The target was an NADPH-dependent FMN reductase from Sciscionella: MSTTELLLISGSLRERSTNTAALRTAAANAGPGITTHHYTGAAFPQFDPDEDTDPLPESVAELRARIHAVDAVLLAVPEYAGGLPGSFKNLIDWTIADDSPGSLNGKPLAWINAAERGAEKAHAALREVLGYAGSVIVEQACAQVPIAHESVGADGLLTDPAASERVTAVLHALVAAVRG

The starting binder was a nanobody, numbered sequentially along its chain: QVQLVESGGGLVQPGGSLRLSCAASGSFLKYYDVGWYRQAPGKQRELVAHILTNGKTGYADSVKGRFTISRDNAKNTVYLQMNSLKPEDTAVYYCNEANVWTVDGKVRETPSSSSWGQGTQVTVSS

Backbone model:
């Protein structure tokens, strides 16, 4: 009952992504009373509104159930081609029609911008898309935490103590907002 | 919401074998990274084996070569086959969602769920 459940979604498919490392590091430092669930993803069909009916594709139904099961969502999304990654946008497209209790509609969330420089266009797009979904963006938790690829250690965690502290602070600020 | 139930434990002599089952309901295990954990009296719970959504598996050094994790999607069940059992394998065994990854051969985890089942007791004794 006192445990806060978080779903952590990396917008990068790369194994050694700085986005994924940022989320792993925040989760490793989350501390007691916080349970983190890394969304490892499944292949989704390309979004087709005609297919967004019962029965849903099994992977889509599972994604929605994972979102329903948590108190908040923490994102780390790169910028591809001046916007959101296509795979991440496809994930979001499959969630938009779900406005039931526990969906992204009303769900607290925050992001880490882990780009070494920039990625403002991707995060502006992210804000627009999540705003359309009705998510509750916890603005005070969102942060730009520049991470060089060299800062991803052999264990997949950040080696830079300052970046580690900052990504952890994002997670804790999100949890504080959920609890408050 | 996934519900997990462990079974298959028991009393076995050293060198014997057991197969543990982790049966799920409420969701499909193929979409979760799943771990088998054990806790001996007075010890911390430790991860002994895992299977990822992509099918990749991993093992603690103490059980490598003796234990095999597998998943049967049709039965929505994850198994732990335990061979060549030793008295030090005596513990309560649990399955749960795992937050586990491997980079350059190193296995890392973060705390998964605070919700654990009753587990299944494995006792290896002569």
């Amino acid at each position: 009952m006192s445990t806060t459940e978080l779903l952590l979604i990396s917008g990068s498919l790369r194994e050694r992504s700085t986005n994924t490392a940022a989320l792993r590091t925040a989760a490793a430092n989350a501390g007691p009373g916080i349970t983190t669930h890394h969304y490892t993803g499944a292949a989704f069909p390309q979004f087709d509104p005609d297919e967004d009916t019962d029965p849903l594709p099994e992977s889509v139904a599972e994604l929605r159930a994972r979102i329903h099961a948590v108190d908040a969502v923490l994102l780390a999304v790169p910028e591809y081609a001046g916007g959101l990654p296509g795979s991440f946008k496809n994930l979001i497209d499959w969630t938009i029609a779900d406005d039931s209790p526990g969906s992204l509609n009303g769900k607290p969330l925050a992001w880490i911008n882990a780009a070494e420089r920039g990625a403002e266009k991707a995060h502006a797009a992210l804000r627009e898309v999540l705003g359309y979904a009705g998510s509750v963006i916890v603005e005070q938790a969102c942060a730009q935490v520049p991470i060089a690829h060299e800062s991803v250690g052999a264990d997949g965690l950040l080696t830079d103590p300052a970046a580690s502290e900052r990504v952890t602070a994002v997670l804790h600020a999100l949890v504080a907002a959920v609890r408050g | 919401q996934v519900q997990l139930v462990e079974s298959g434990g028991g009393l076995v002599q050293p060198g014997g074998s057991l197969r543990l089952s982790c049966a799920a309901s409420g969701s499909f295990l193929k979409y979760y990274d799943v771990g088998w954990y054990r806790q001996a009296p007075g010890k911390q719970r430790e991860l002994v084996a895992h299977i990822l959504t992509n099918g990749k598996t991993g093992y603690a050094d103490s059980v490598k070569g003796r234990f095999t994790i597998s998943r049967d999607n049709a039965k929505n069940t994850v198994y732990l086959q335990m061979n060549s059992l030793k008295p030090e394998d005596t513990a309560v065994y649990y399955c749960n969602e795992a937050n586990v990854w491997t980079v350059d051969g190193k296995v890392r985890e973060t705390p998964s769920s605070s919700s654990w089942g009753q587990g299944t007791q494995v006792t290896v004794s002569s």

Nothing was measured; all structures and outcomes here were computed predictions.

The site spanned helix, strand and loop. In the binder's CDR1, Y31 and Y32 lay against target helix residues E62 and R66. In CDR3, E97 and N99 met the target strand at T36, H37 and H38, while W101 rested on target R24 and L157, near the D155 loop.

## Variant 1: R108F, S113T

In CDR3, R108 lay against target D155, and S113 grazed target T35. Replacing both was expected to help, and this variant became the incumbent. F108 still covered D155, while T113 brushed target I34 and T35. A flat ring may suit that loop better than a flexible charged chain, although neither mutation was tested alone.

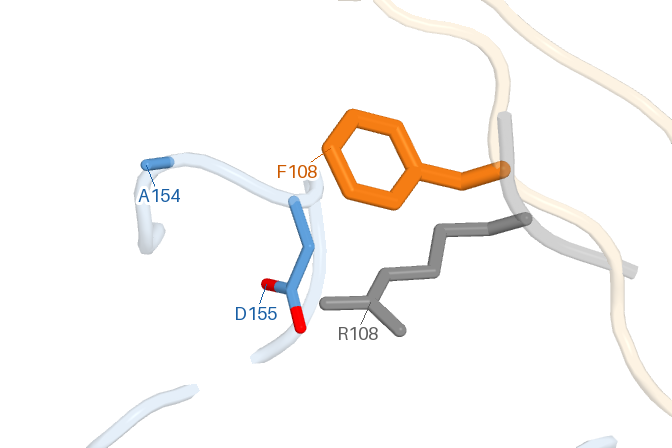
R108F beside target A154 and D155, with the old side chain gray, the new one orange and target residues blue. Here and below, any dashes link polar atoms that lie close in one sampled model; the discussion ignores those that don't recur across predictions.

## Variant 2: Y31L, N99H

Binder Y31 now contacted target A42, E58, S59 and E62, hydrogen-bonding to E58 and the S59 backbone. Binder N99 touched target H38 and bonded to the T36 backbone. The mutations were expected to make little difference, so the incumbent stayed. In a shifted pose, L31 met target E62, A65 and R66, while H99 preserved asparagine's contacts. The new packing may have offset the lost tyrosine hydrogen bonds.

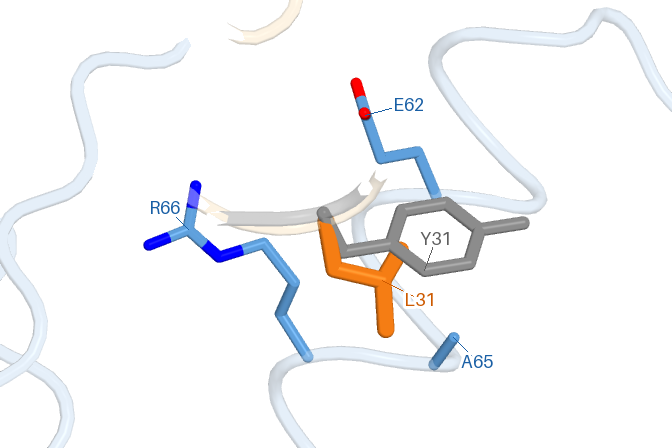
Y31L near target E62, A65 and R66, with the old binder overlaid on the new pose.

## Variant 3: Y31L, T53L, F108Y

Y31L recurred alongside changes to CDR2's T53, which skimmed target T40, and F108, which covered target D155. This combination was expected to hurt and was dropped. L31 and L53 both leaned on target R66, whose salt bridge to binder E97 disappeared, and Y108 stayed on D155. Variant 2 had also lost that bridge, so suspicion fell instead on T53L or F108Y.

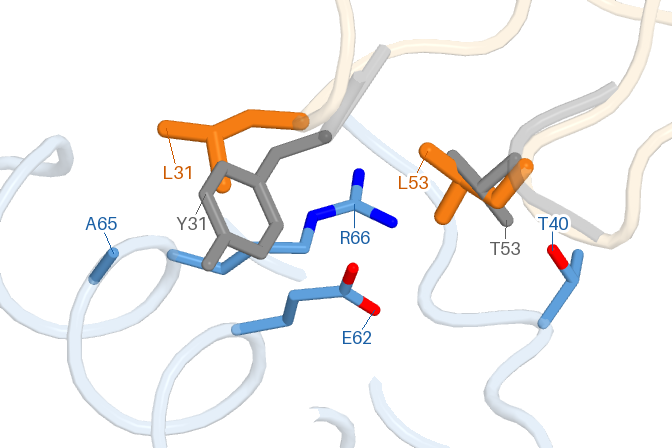
Y31L and T53L near target T40, E62, A65 and R66, with the old binder overlaid on the new pose.

## Variant 4: F28W, Y31F, F108M

CDR1's F28 lightly touched target E58 and E62, Y31 bonded to target E58 and S59, and F108 rested on target D155. Together, the replacements were expected to hurt. W28 found no stable partner, F31 met target E62 and A65 without tyrosine's hydrogen bonds, and M108 remained on D155. Uncompensated losses in CDR1 or removal of the ring at 108 could have been responsible.

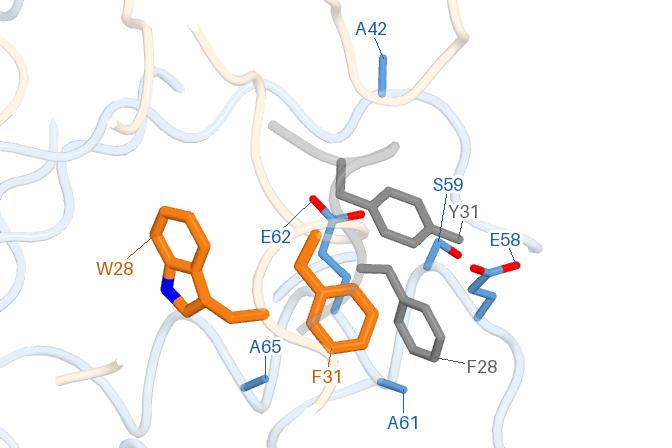
Y31F and F28W with target A42, E58, S59, A61, E62 and A65.

## Variant 5: Y31H, Y32W, T102R

Binder Y31 reached target E58 and E62, Y32 leaned on target R66, and CDR3's T102 grazed target E15. Neither benefit nor harm was expected, and the incumbent remained. H31 kept E62 and its backbone bond to R66, while W32 and R102 reproduced their predecessors' contacts. Tyrosine's wider reach at 31 seemed dispensable in this combination.

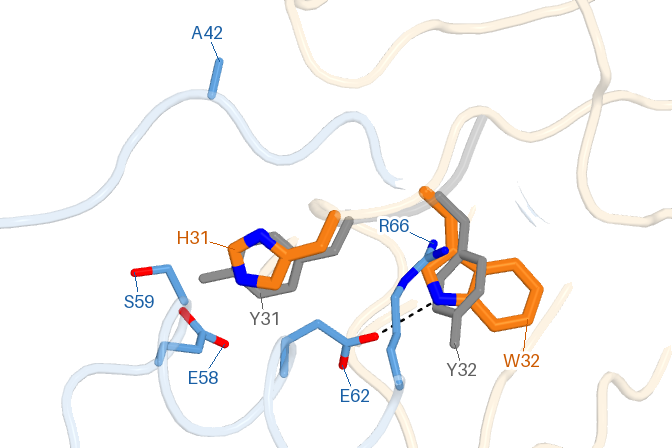
Y31H and Y32W with target A42, E58, S59, E62 and R66.

## Variant 6: F28Y, Y31R, S114L

Binder F28 and Y31 both faced target E58 and E62, while CDR3's S114 brushed target T35. These mutations were expected to hurt badly. No reliable pose emerged, so contacts could not explain the result. Offering arginine to an acidic patch was evidently no guarantee of improvement.

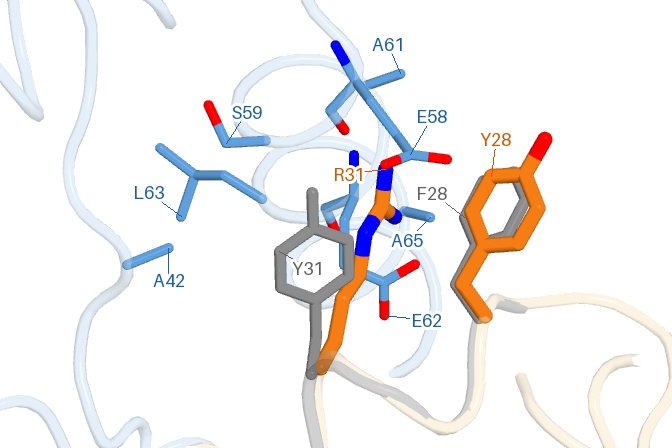
Y31R and F28Y overlaid on the earlier pose, near target E58, S59, E62 and A65.

## Variant 7: Y32S

Binder Y32 rested its ring on target R66. Shrinking it to serine was expected to help, giving a new incumbent. S32 made no lasting contact, but the pose shifted: binder Y31 gained target A65, N99 bonded to the target H38 backbone, and S112 paired backbone to backbone with target T36. Binder S27 and K30 lost their polar links to target E62 and E58. Removing bulk probably let CDR3 settle against the strand.

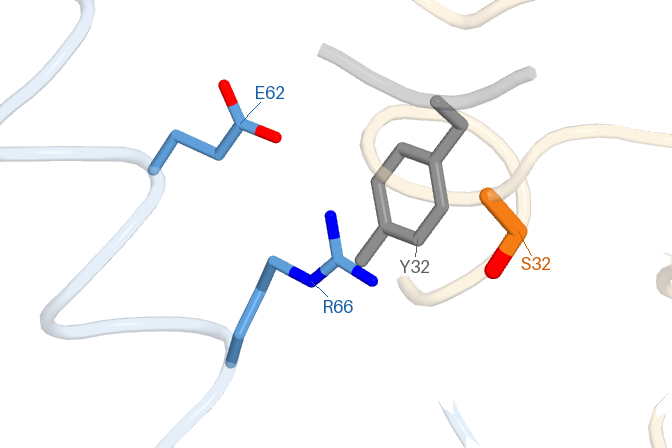
Y32S beside target E62 and R66.

## Variant 8: F28D, F108R

In the new pose, binder F28 lay on target A69, and F108 still covered target D155. Exchanging both rings for charged residues was expected to hurt greatly. The binder could not be placed with confidence. Burying aspartate against alanine would plausibly be costly, but the reversal at 108 might also have contributed.

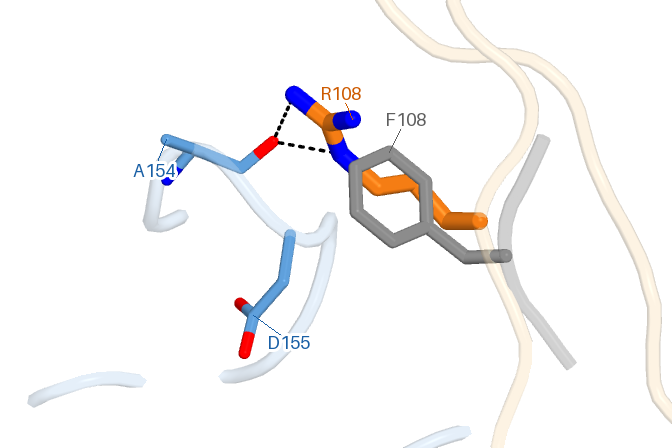
F108R beside target A154 and D155.

## Variant 9: Y31E, S115R

Binder Y31 sat against target E62, A65 and R66, while CDR3's S115 skimmed target G33. The pair was expected to hurt severely. E31 scarcely reached A65 and R66, although R115 gained a hydrogen bond to the target M1 backbone. Lost packing and repulsion from E62 were likely causes.

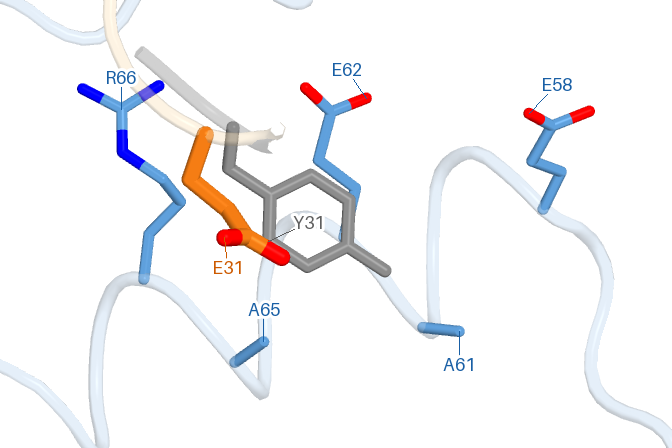
Y31E with target E58, A61, E62, A65 and R66.

## Variant 10: Y31H, S114N

Binder Y31 occupied the same helical patch, and S114 bonded to the backbone of target G31. Changing them was expected to hurt. H31 retained target E62 and A65 but stopped packing against R66, and N114 lost the G31 bond. Either loss might have mattered; histidine had been tolerated in variant 5, but in another pose and combination.

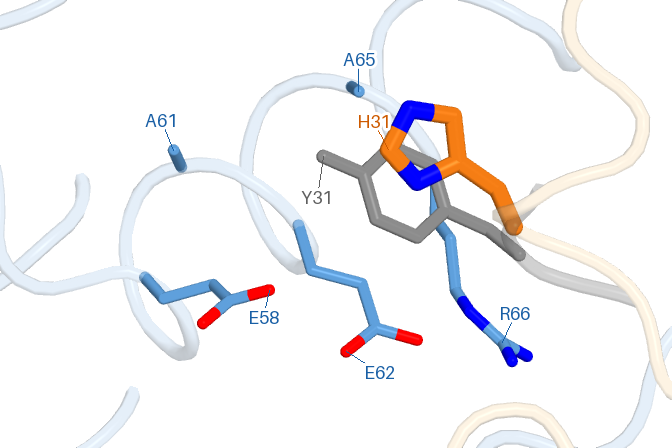
Y31H with target E58, A61, E62, A65 and R66.

## Variant 11: F28W, Y31W, E97L

Binder F28 touched target A69, Y31 covered the neighbouring helix surface, and E97 only grazed target T35 and H37. The trio was expected to help and was carried forward. W28 spread across target H37, R66, A69 and V70, W31 held target E62, A65 and R66, and L97 brushed H37. Broader aromatic packing was a plausible reason, though no mutation was isolated. W28 had found no partner in variant 4, suggesting that its value depended on the pose or its neighbours.

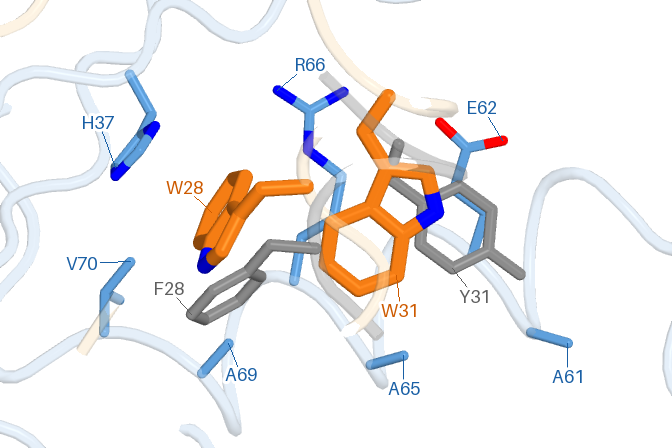
Y31W and F28W with target H37, E62, A65, R66, A69 and V70.

## Variant 12: W101K, F108N

Binder W101 rested on target R24 and L157 and bonded to the D155 backbone, while F108 covered target A154 and D155. The polar replacements were expected to hurt badly, and the pose became uncertain. Losing both rings probably removed an anchor, and lysine may also have been repelled by R24.

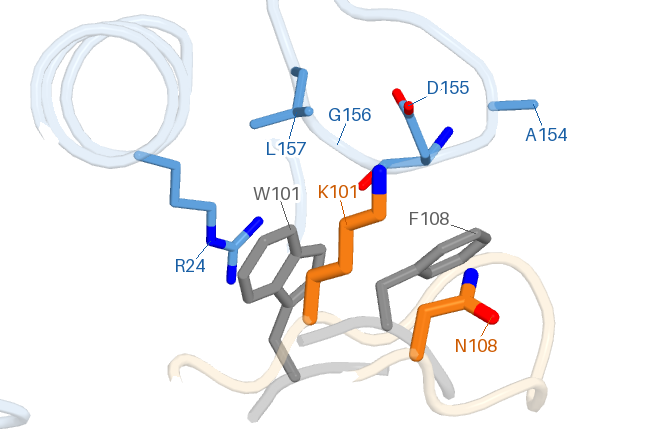
W101K and F108N overlaid on the earlier pose, near target R24, A154, D155, G156 and L157.

## Variant 13: W28S, T102H

Binder W28 bridged the target's strand and helix, whereas T102 hardly reached target E15. This pairing was expected to hurt greatly. S28 made no steady contact, and H102 remained as peripheral as threonine. The missing indole was the likelier cause, and new hydrogen bonds from binder N99 to the strand apparently could not compensate.

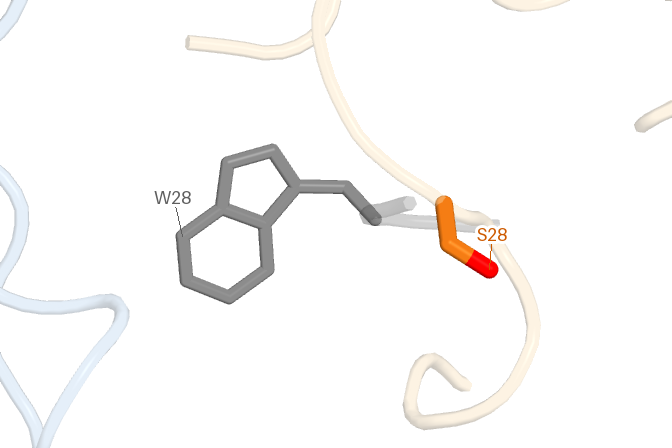
W28S, with the old binder overlaid on the new pose and no target residue close enough to draw.

## Variant 14: L97H, T113N

Binder L97 grazed target H37, and T113 lay against target T35. Substituting both was expected to hurt severely. H97 bonded to the target backbone at T36, and N113 at G33 and I34, but the pose shifted and binder W28 lost target H37 and A69. The added hydrogen bonds seemed to come at the price of more valuable packing.

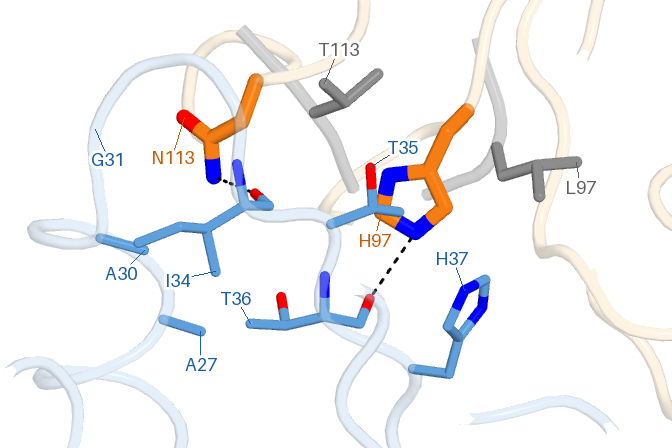
T113N and L97H with target G31, I34, T35, T36 and H37.

## Variant 15: W31Y, F108R, T110S

Binder W31 covered target E62, A65 and R66, F108 covered target A154 and D155, and CDR3's T110 touched target A28. The changes were expected to hurt a great deal. Y31 kept the helix contacts, but R108 lost A154, and S110 scarcely reached A28. Small nonpolar contacts may therefore have mattered, though the smaller ring at 31 could have shared the blame.

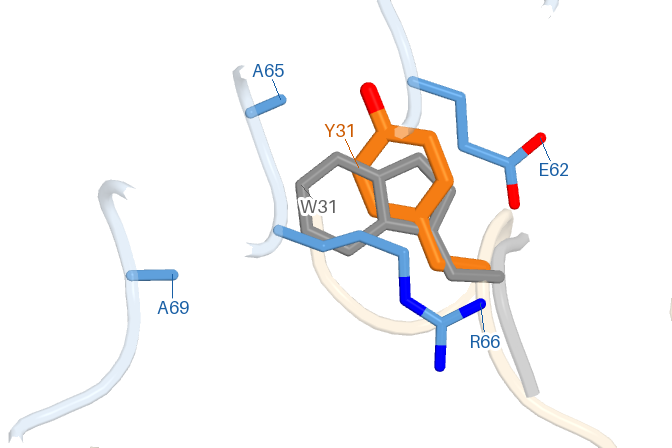
W31Y with target E62, A65, R66 and A69.

## Variant 16: N99R

Binder N99 lay against target H38 and hydrogen-bonded to it. Arginine alone was expected to hurt badly. R99 kept those contacts and added a bond to target T36, but binder T110 lost its packing against target A28. Since histidine had been tolerated in variant 2, arginine's length or charge was the probable difficulty.

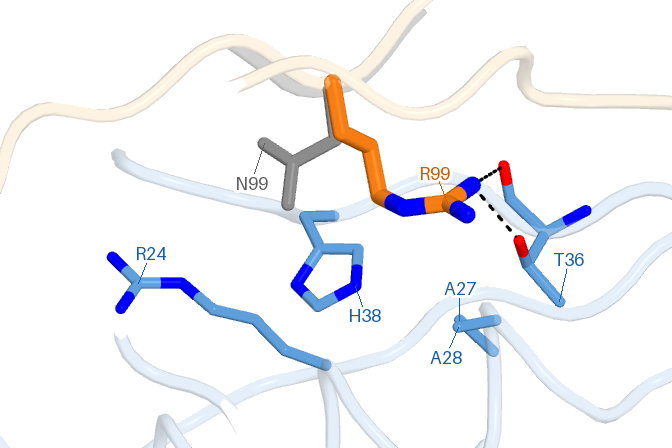
N99R with target R24, A27, A28, T36 and H38.

## What the target wanted

The best design was variant 11, carrying F28W, Y31W, Y32S, E97L, R108F and S113T. Together these were expected to help greatly relative to the start, and the interface was predicted with confidence.

Its sequence was: QVQLVESGGGLVQPGGSLRLSCAASGSWLKWSDVGWYRQAPGKQRELVAHILTNGKTGYADSVKGRFTISRDNAKNTVYLQMNSLKPEDTAVYYCNLANVWTVDGKVFETPSTSSWGQGTQVTVSS

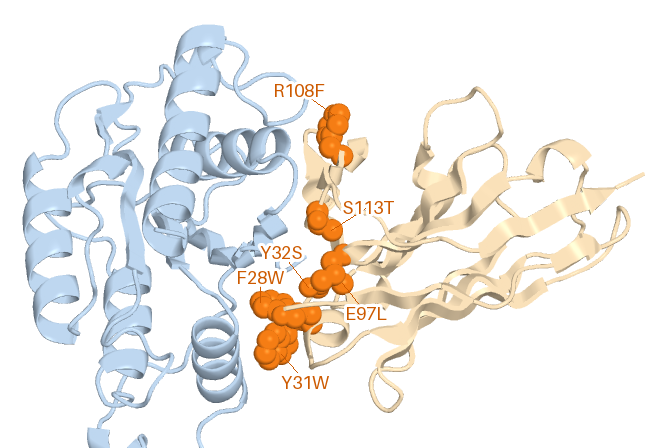
The final complex, with the target pale blue, the binder pale orange and side chains that differ from the start as orange spheres.

The predictions favored large aromatics at binder positions 28 and 31, covering the target helix from E62 to V70, with a small residue at 32. They also favored keeping binder W101 and F108 against the target's A154–L157 loop. Between these patches, they preferred compact binder residues: N99 at target H38, T110 at target A28, T113 at target T35, and S112 and S114 bonding to the target backbone.

They disfavored variants that traded the rings at 28, 31, 101 or 108 for charged or small polar side chains, put arginine at 99, or gained hydrogen bonds at the expense of packing.